# Side-chain replacements in a minibinder against a WYL domain-containing protein

Our starting design was a 93-residue minibinder that laid its second and third helices against a largely helical surface. That surface belonged to a WYL domain-containing protein from Marinobacter, of which the sequence here may be a single domain. Every structure and every verdict on binding came from computed predictions, not from measurement.

Target sequence: MYRDFKTTLELILAVLENDNLTSEQLRERFAGMPDRTFKRHMATARKHGAQMECVADSRGRYTWICRNRRQIETRVRTWVIFERERTLVGESQLDLLHQAL

Starting design: ERASRREYVRVHRELARAVPARGPGMEEFKRSALATADEIERENPDPDEPLSDLEKMLLGAVLAAAGFDELAPQAGRLTRRQLRRLARAARRR

The predicted pose of the binder on its target:
């Protein structure tokens, strides 16, 4: 759960920070993430309010966007920064936060 | 009585202000947490709309960073009264 959620947030951030990445390109950025795992993360992102969509570009390639970028970007970035600065909070406290949610 | 999004923004901002800015990592977190409060306020959310899971997690993170470690796991269940008390306590630090 916790490691899955951190990866979900990083995946959202990758979509927000990069223009028009395909599922394959995103999966490659995450150590060759299996397709089933990638789909699960996108479902989790949607469950938590990120409007993740795979849309055709002008060349007919399907790439990912987040339609509610303005509502999501700062929240996701703040959590990712918190995860990098884990010395602020003990590892057991992070587990408790995730269990409480 | 559930926390409203308006109360969430107020408490989140006060707690973020109370986060110690020791080093570049803490400064970046504090700055980003304050920006999150500003962004939510700009959205002008319905005060009766419940907090999202991400908002609950962020409140927990800011609580822990501001020194309220014992309350961080309860972030999604804090009442409006508890949030107001936390905002006052954060201002005193």
């Amino acid at each position: 759960m916790y490691r899955d959620f951190k990866t979900t947030l990083e995946l959202i951030l990758a979509v927000l920070e990069n223009d028009n990445l395909t599922s394959e390109q995103l999966r490659e950025r995450f150590a060759g993430m299996p397709d089933r795992t990638f789909k699960r993360h996108m479902a989790t992102a949607r469950k938590h309010g990120a409007q993740m969509e795979c849309v055709a570009d002008s060349r007919g390639r399907y790439t990912w966007i987040c339609r509610n970028r303005r509502q999501i970007e700062t929240r996701v970035r703040t959590w990712v920064i918190f995860e990098r600065e884990r010395t602020l909070v003990g590892e057991s406290q992070l587990d408790l936060l995730h269990q409480a949610l | 009585e559930r926390a409203s999004r308006r109360e969430y923004v107020r408490v989140h901002r006060e707690l973020a202000r109370a986060v110690p800015a020791r080093g570049p990592g803490m400064e970046e977190f504090k700055r980003s947490a304050l920006a999150t409060a500003d962004e939510i306020e700009r959205e002008n959310p319905d005060p009766d709309e419940p907090l999202s899971d991400l908002e609950k997690m962020l409140l927990g993170a800011v609580l822990a960073a501001a020194g309220f470690d014992e309350l961080a796991p309860q972030a999604g269940r804090l009442t409006r009264r508890q949030l107001r008390r936390l905002a006052r306590a954060a201002r005193r630090r």

On binder helix 2, Glu28 formed a salt bridge with target Arg84, Phe29 rested against target Thr78, Ile81 and Phe82, and Ser32 and Thr36 hydrogen-bonded to target Thr78. On helix 3, Met57, Leu58 and Ala61 faced an aromatic patch around target Trp79. Both helices reached target Arg75, which paired with binder Glu43 and Glu55.

Each design was compared with the incumbent, the best design up to that point.

## A72D

Replacing Ala72, in a binder loop, with aspartate left the ranking about the same. The alanine had only grazed target Leu97, and the aspartate found no lasting partner. A backbone hydrogen bond appeared between binder Phe68 and target Gln93, to no evident benefit, and the starting design remained the incumbent.

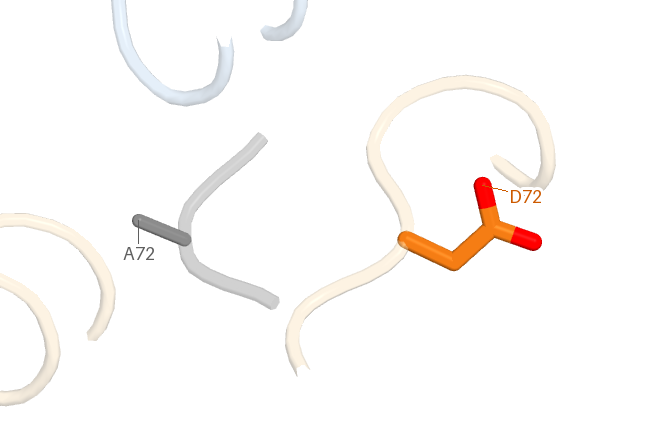
A72D, with the old binder laid onto the new pose, the old side chain gray and the new one orange; target residues, blue in close-ups, were too distant to draw. Throughout, dashed lines are the polar contacts of just the one model drawn; only those that persist from model to model count as bonds in the text.

## G25K and R77L

The design with lysine for Gly25 in helix 2 and leucine for Arg77 in a loop ranked worse. Gly25 had brushed target Ile81 and Glu85, and binder Arg77 had brushed target Ala100. Afterwards the binder could not be placed reliably. Such faint contacts hardly explained the setback, and neither replacement could be singled out.

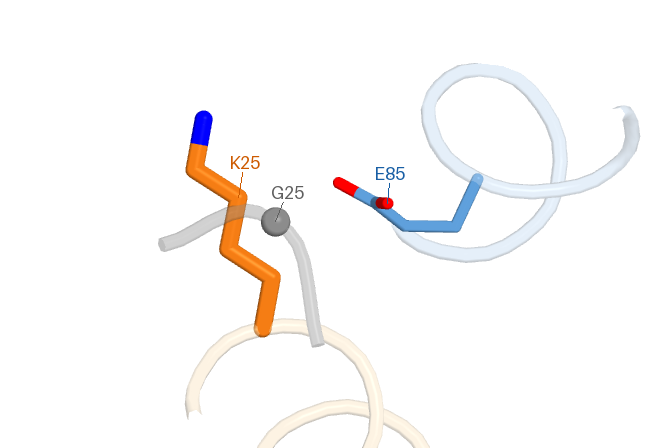
G25K beside target Glu85.

## F29A and A33K

Two helix 2 replacements, Phe29 to alanine and Ala33 to lysine, together ranked worse. Phe29 had covered target Thr78, Ile81 and Phe82, while Ala33 had just reached target Thr78. The new design had no dependable binding position. Removing the ring may have uncovered a hydrophobic patch, or the long, charged lysine may have crowded the interface.

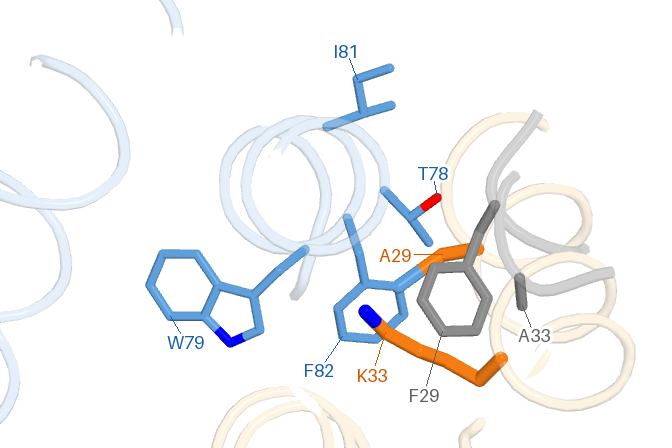
F29A and A33K with target Thr78, Trp79, Ile81 and Phe82.

## R42N

With asparagine in place of Arg42 in helix 2, the design ranked better and became the incumbent. Neither side chain made a persistent contact with the target, so the contacts did not explain the gain. One possibility was that shedding a positive charge suited a target helix rich in arginine.

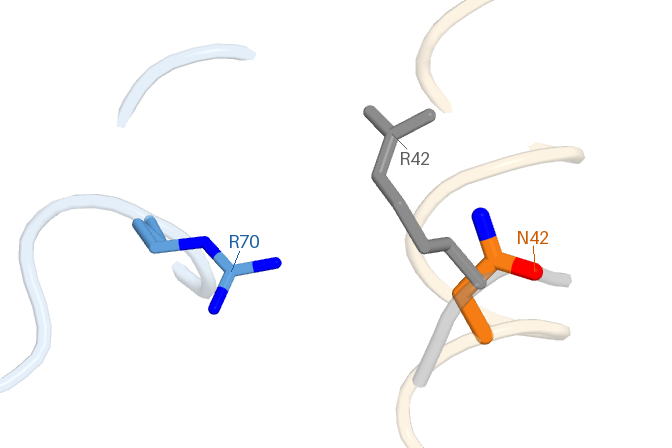
R42N with target Arg70.

## E28I

Isoleucine at position 28 of helix 2 ranked worse than the incumbent's glutamate. Glu28 had done two jobs, leaning on target Ile81 and pairing with target Arg84. With isoleucine, the prediction no longer settled on a trustworthy arrangement. A branched hydrocarbon offered the arginine no polar partner, which was a plausible reason for the loss.

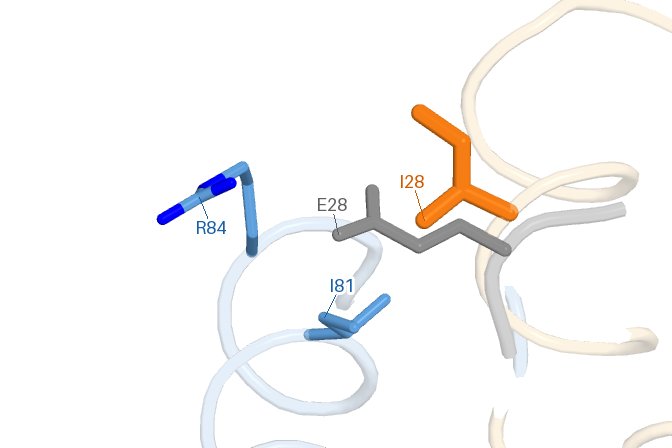
E28I with target Ile81 and Arg84.

## D53N and A61Q

On helix 3, Asp53 became asparagine and Ala61 became glutamine, and the pair ranked worse. Asp53 had lain against target His48, and Ala61 against target Trp79 and Phe82. The new placement was too uncertain to read. Burying a polar amide among aromatic rings may have been costly, although the lost charge at position 53 could also have mattered.

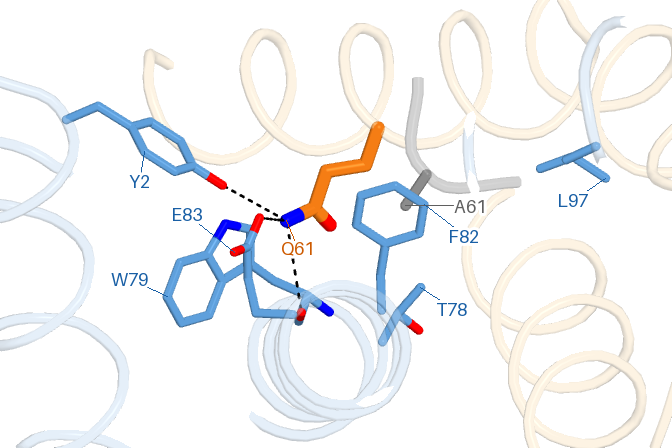
A61Q among target residues including Tyr2, Trp79 and Phe82.

## A61M and A65M

Methionines replacing both Ala61 and Ala65 in helix 3 ranked far better, and both were carried forward. Met61 kept the alanine's contacts with target Trp79 and Phe82 and extended to Phe5. Position 65, previously without a stable partner, now met target Phe82 and Glu85.

Elsewhere, binder Asp53 and Lys56 gained target Leu101, and binder Leu54 gained target His48, while binder Met26 and Met57 lost target Leu88 and Trp79, respectively. Long, flexible, nonpolar side chains probably filled space that the alanines had left empty, but the credit belonged to the pair.

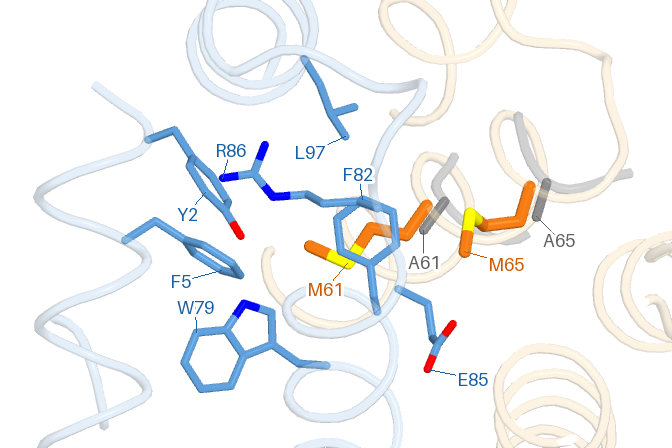
A61M and A65M with target residues including Phe5, Trp79, Phe82 and Glu85.

## M57A

Shortening Met57 in helix 3 to alanine produced a design that ranked far worse. Consider what that methionine had spanned: Tyr2 and Phe5 near one end of the target chain, and Leu97, His98 and Leu101 near the other. Without it, no convincing docked arrangement emerged. A methyl group was presumably too short to bridge that cluster.

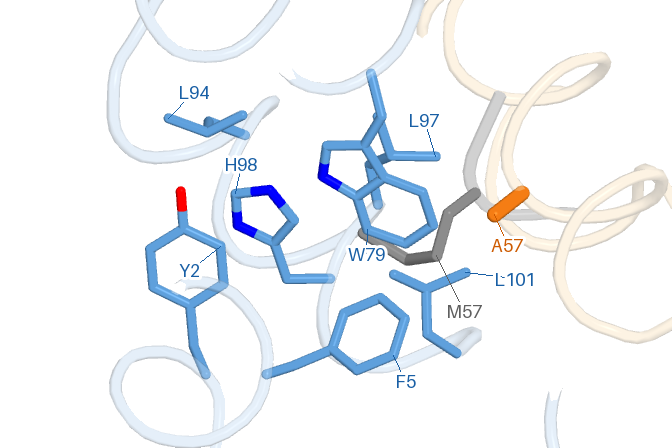
M57A with target residues including Tyr2, Phe5, Leu97, His98 and Leu101.

## A64M

Exchanging Ala64 in helix 3 for methionine ranked better and gave us a new incumbent. The alanine had touched only target Val89, whereas the methionine also reached target Gln93, Leu94 and Leu97. Binder Met61 gained target Tyr2 as well. The longer side chain seemed to extend the hydrophobic face of the helix onto surface that alanine could not cover.

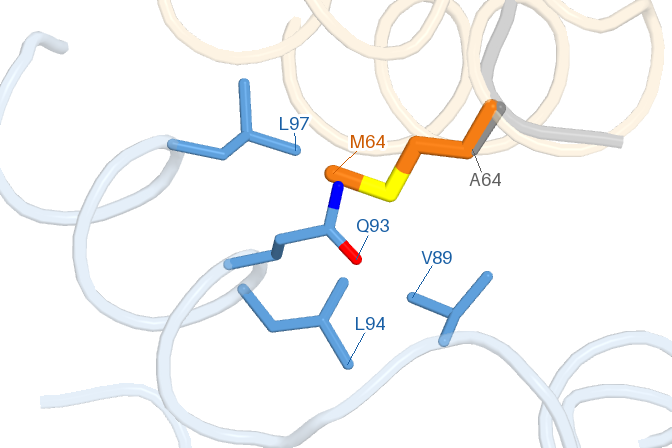
A64M with target Val89, Gln93, Leu94 and Leu97.

## E28D and M57A

Aspartate for Glu28, combined with alanine for Met57, ranked far worse. Here the complex could still be read. Asp28 preserved both the contact with target Ile81 and the salt bridge to target Arg84, but Ala57 retained only target Phe5 from the methionine's cluster. Binder Met61 lost target Tyr2, while binder Met65 gained target Arg86. Because M57A alone had already caused a large drop, it was the likelier cause here.

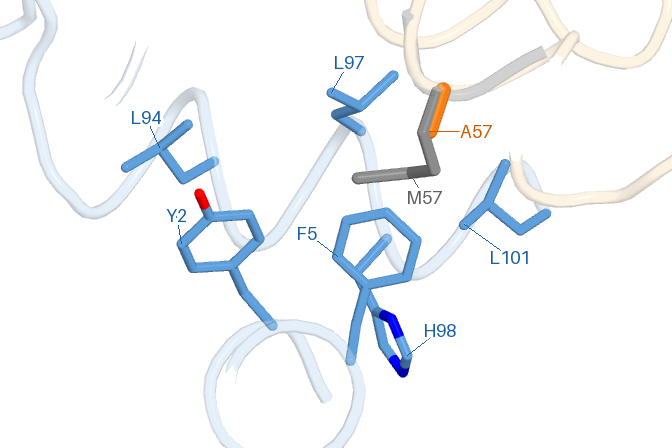
M57A with target Tyr2, Phe5, Leu94, Leu97, His98 and Leu101.

## E28Q

Glutamine at position 28 ranked about level with the incumbent, so glutamate stayed. Gln28 still leaned on target Ile81, and a hydrogen bond to target Arg84 took the place of the salt bridge. Set beside the isoleucine result, this suggested that a polar partner for the arginine mattered more than a full negative charge.

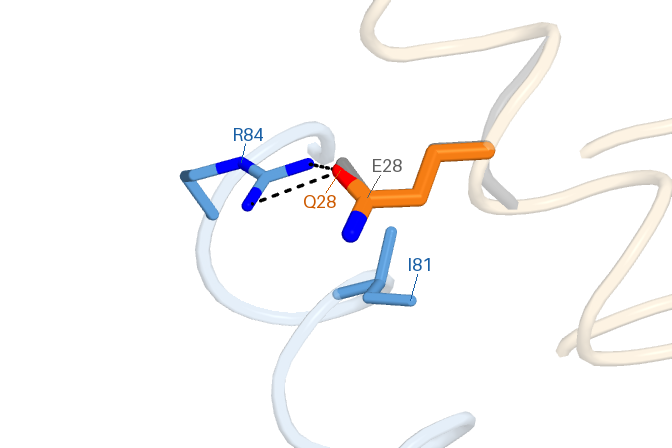
E28Q with target Ile81 and Arg84.

## M61W

When tryptophan replaced Met61, the design ranked worse. The ring kept target Phe5, Trp79 and Phe82 and added Leu9, but gave up Tyr2. Some contacts appeared elsewhere, including binder Met64 with target Phe82. However, binder Leu54 lost target Phe5, binder Met57 lost target His98, and binder Glu39 lost a hydrogen bond to target Thr74. The broad, rigid ring may have unsettled its neighbours where methionine could bend to fit.

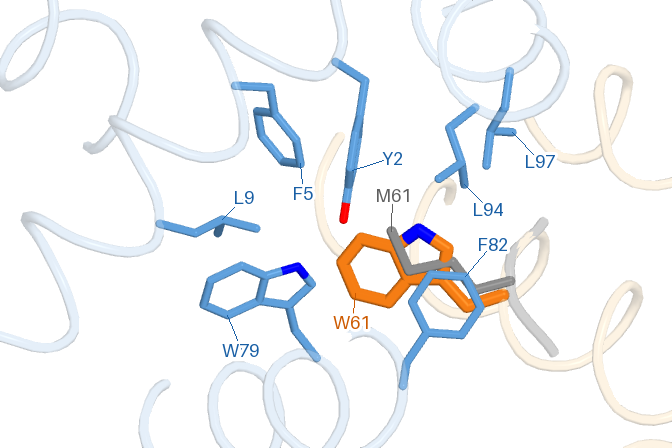
M61W with target residues including Tyr2, Phe5, Leu9, Trp79 and Phe82.

## D53Y

Tyrosine in place of Asp53 in helix 3 ranked worse. The aspartate had rested on target Leu101. The tyrosine kept that contact, added target Phe5, His48 and His98, and hydrogen-bonded to both the backbone and side chain of His98. These richer contacts did not explain the result. Both designs that replaced Asp53 had removed its charge and fallen behind, though one also carried A61Q, so a role for that charge remained conjecture.

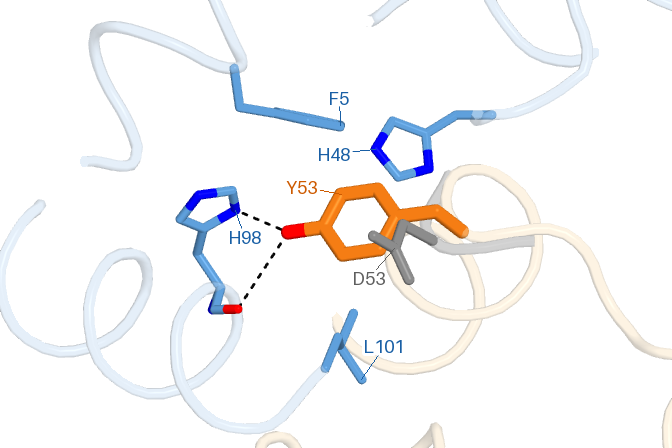
D53Y with target Phe5, His48, His98 and Leu101.

## E55D

Trimming Glu55 in helix 3 to aspartate ranked better, and this design took over as incumbent. Both acids formed a salt bridge with target Arg75. Binder Met61 gained target Leu94, while binder Glu39 lost its hydrogen bond to target Thr74 and binder Ile40 drew away from target Arg75. Holding the same charge on a shorter tether may have let helix 3 settle more favorably.

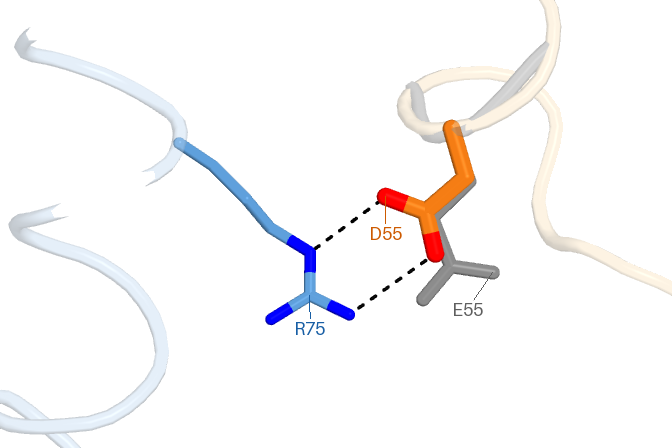
E55D with target Arg75.

## K56V and P73V

Valines at Lys56 in helix 3 and Pro73 in a loop made no appreciable difference to the ranking, and neither was kept. Position 56 still touched target Leu101, and position 73 still touched target Leu96. Valine apparently supplied nonpolar contact about as well as the lysine's carbon chain and the proline's ring.

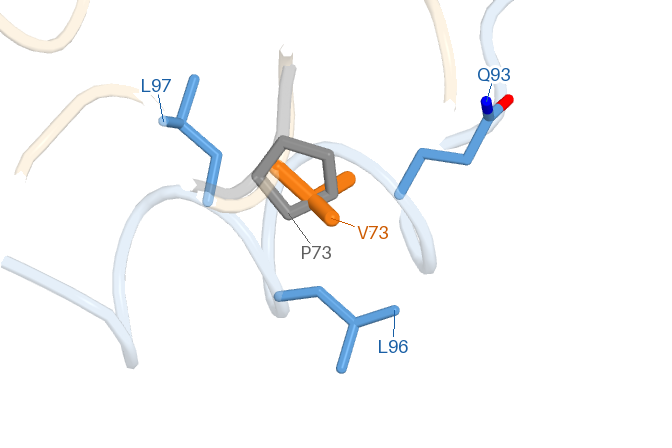
P73V with target Gln93, Leu96 and Leu97.

## G60A

The design that replaced Gly60 in helix 3 with alanine ranked worse. Glycine had scarcely reached target Leu97, and the added methyl group now sat against it. Binder Met64, Met65 and Arg77 gained contacts, but binder Leu58 lost target Trp79, and binder Met61 lost target Tyr2 and Leu94. Even this small addition may have wedged the helix away from the aromatic patch.

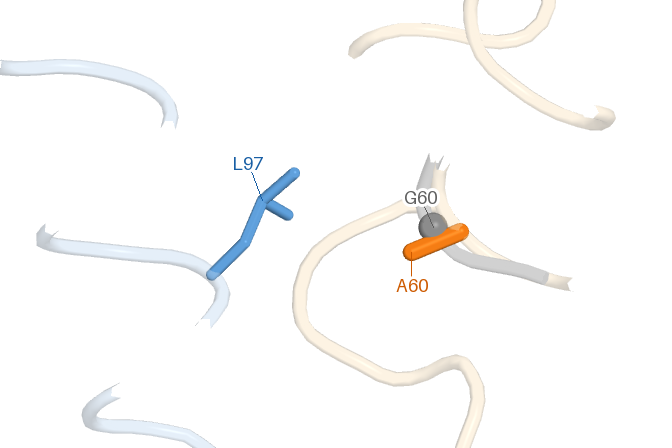
G60A with target Leu97.

## The final design and what the target favored

The best design overall carried R42N, E55D, A61M, A64M and A65M, and it ranked far better than the start, with a confidently predicted interface.

Final design: ERASRREYVRVHRELARAVPARGPGMEEFKRSALATADEIENENPDPDEPLSDLDKMLLGMVLMMAGFDELAPQAGRLTRRQLRRLARAARRR

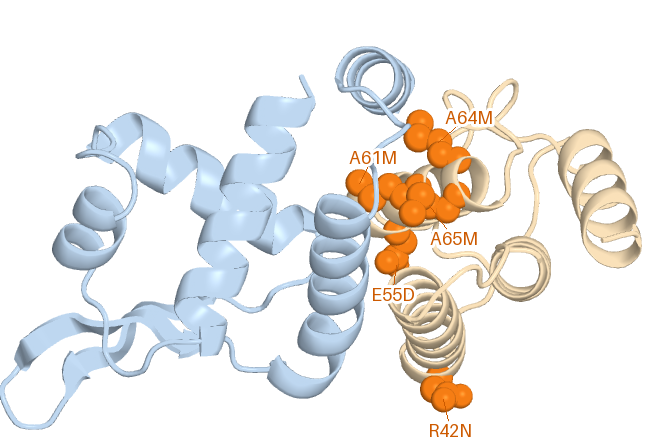
The whole final complex, with the target pale blue, the binder pale orange and side chains that differ from the start as orange spheres.

The predictions favored a strip of long, flexible, hydrophobic side chains on binder helix 3. Met57 bridged target Tyr2, Phe5, Leu97, His98 and Leu101, and Met64 covered target Val89, Gln93, Leu94 and Leu97. Met61 and Met65, introduced together, flanked target Phe82, while Leu54 and Leu58 completed the strip. On helix 2, Phe29 added nonpolar contact, and Ser32 and Thr36 hydrogen-bonded to target Thr78.

Around that core, the predictions favored polar partners for the target's arginines: aspartate over glutamate at binder position 55 for Arg75, and glutamate or glutamine at position 28 for Arg84. They also preferred asparagine to arginine at position 42.

The replacements to avoid, by the same predictions, were alanine at 57 or 60, tryptophan at 61, tyrosine at 53 and isoleucine at 28, along with the pairs G25K with R77L, F29A with A33K, and D53N with A61Q. Added bulk helped predicted binding where there seemed to be room for it, and extra contacts alone did not ensure a better design.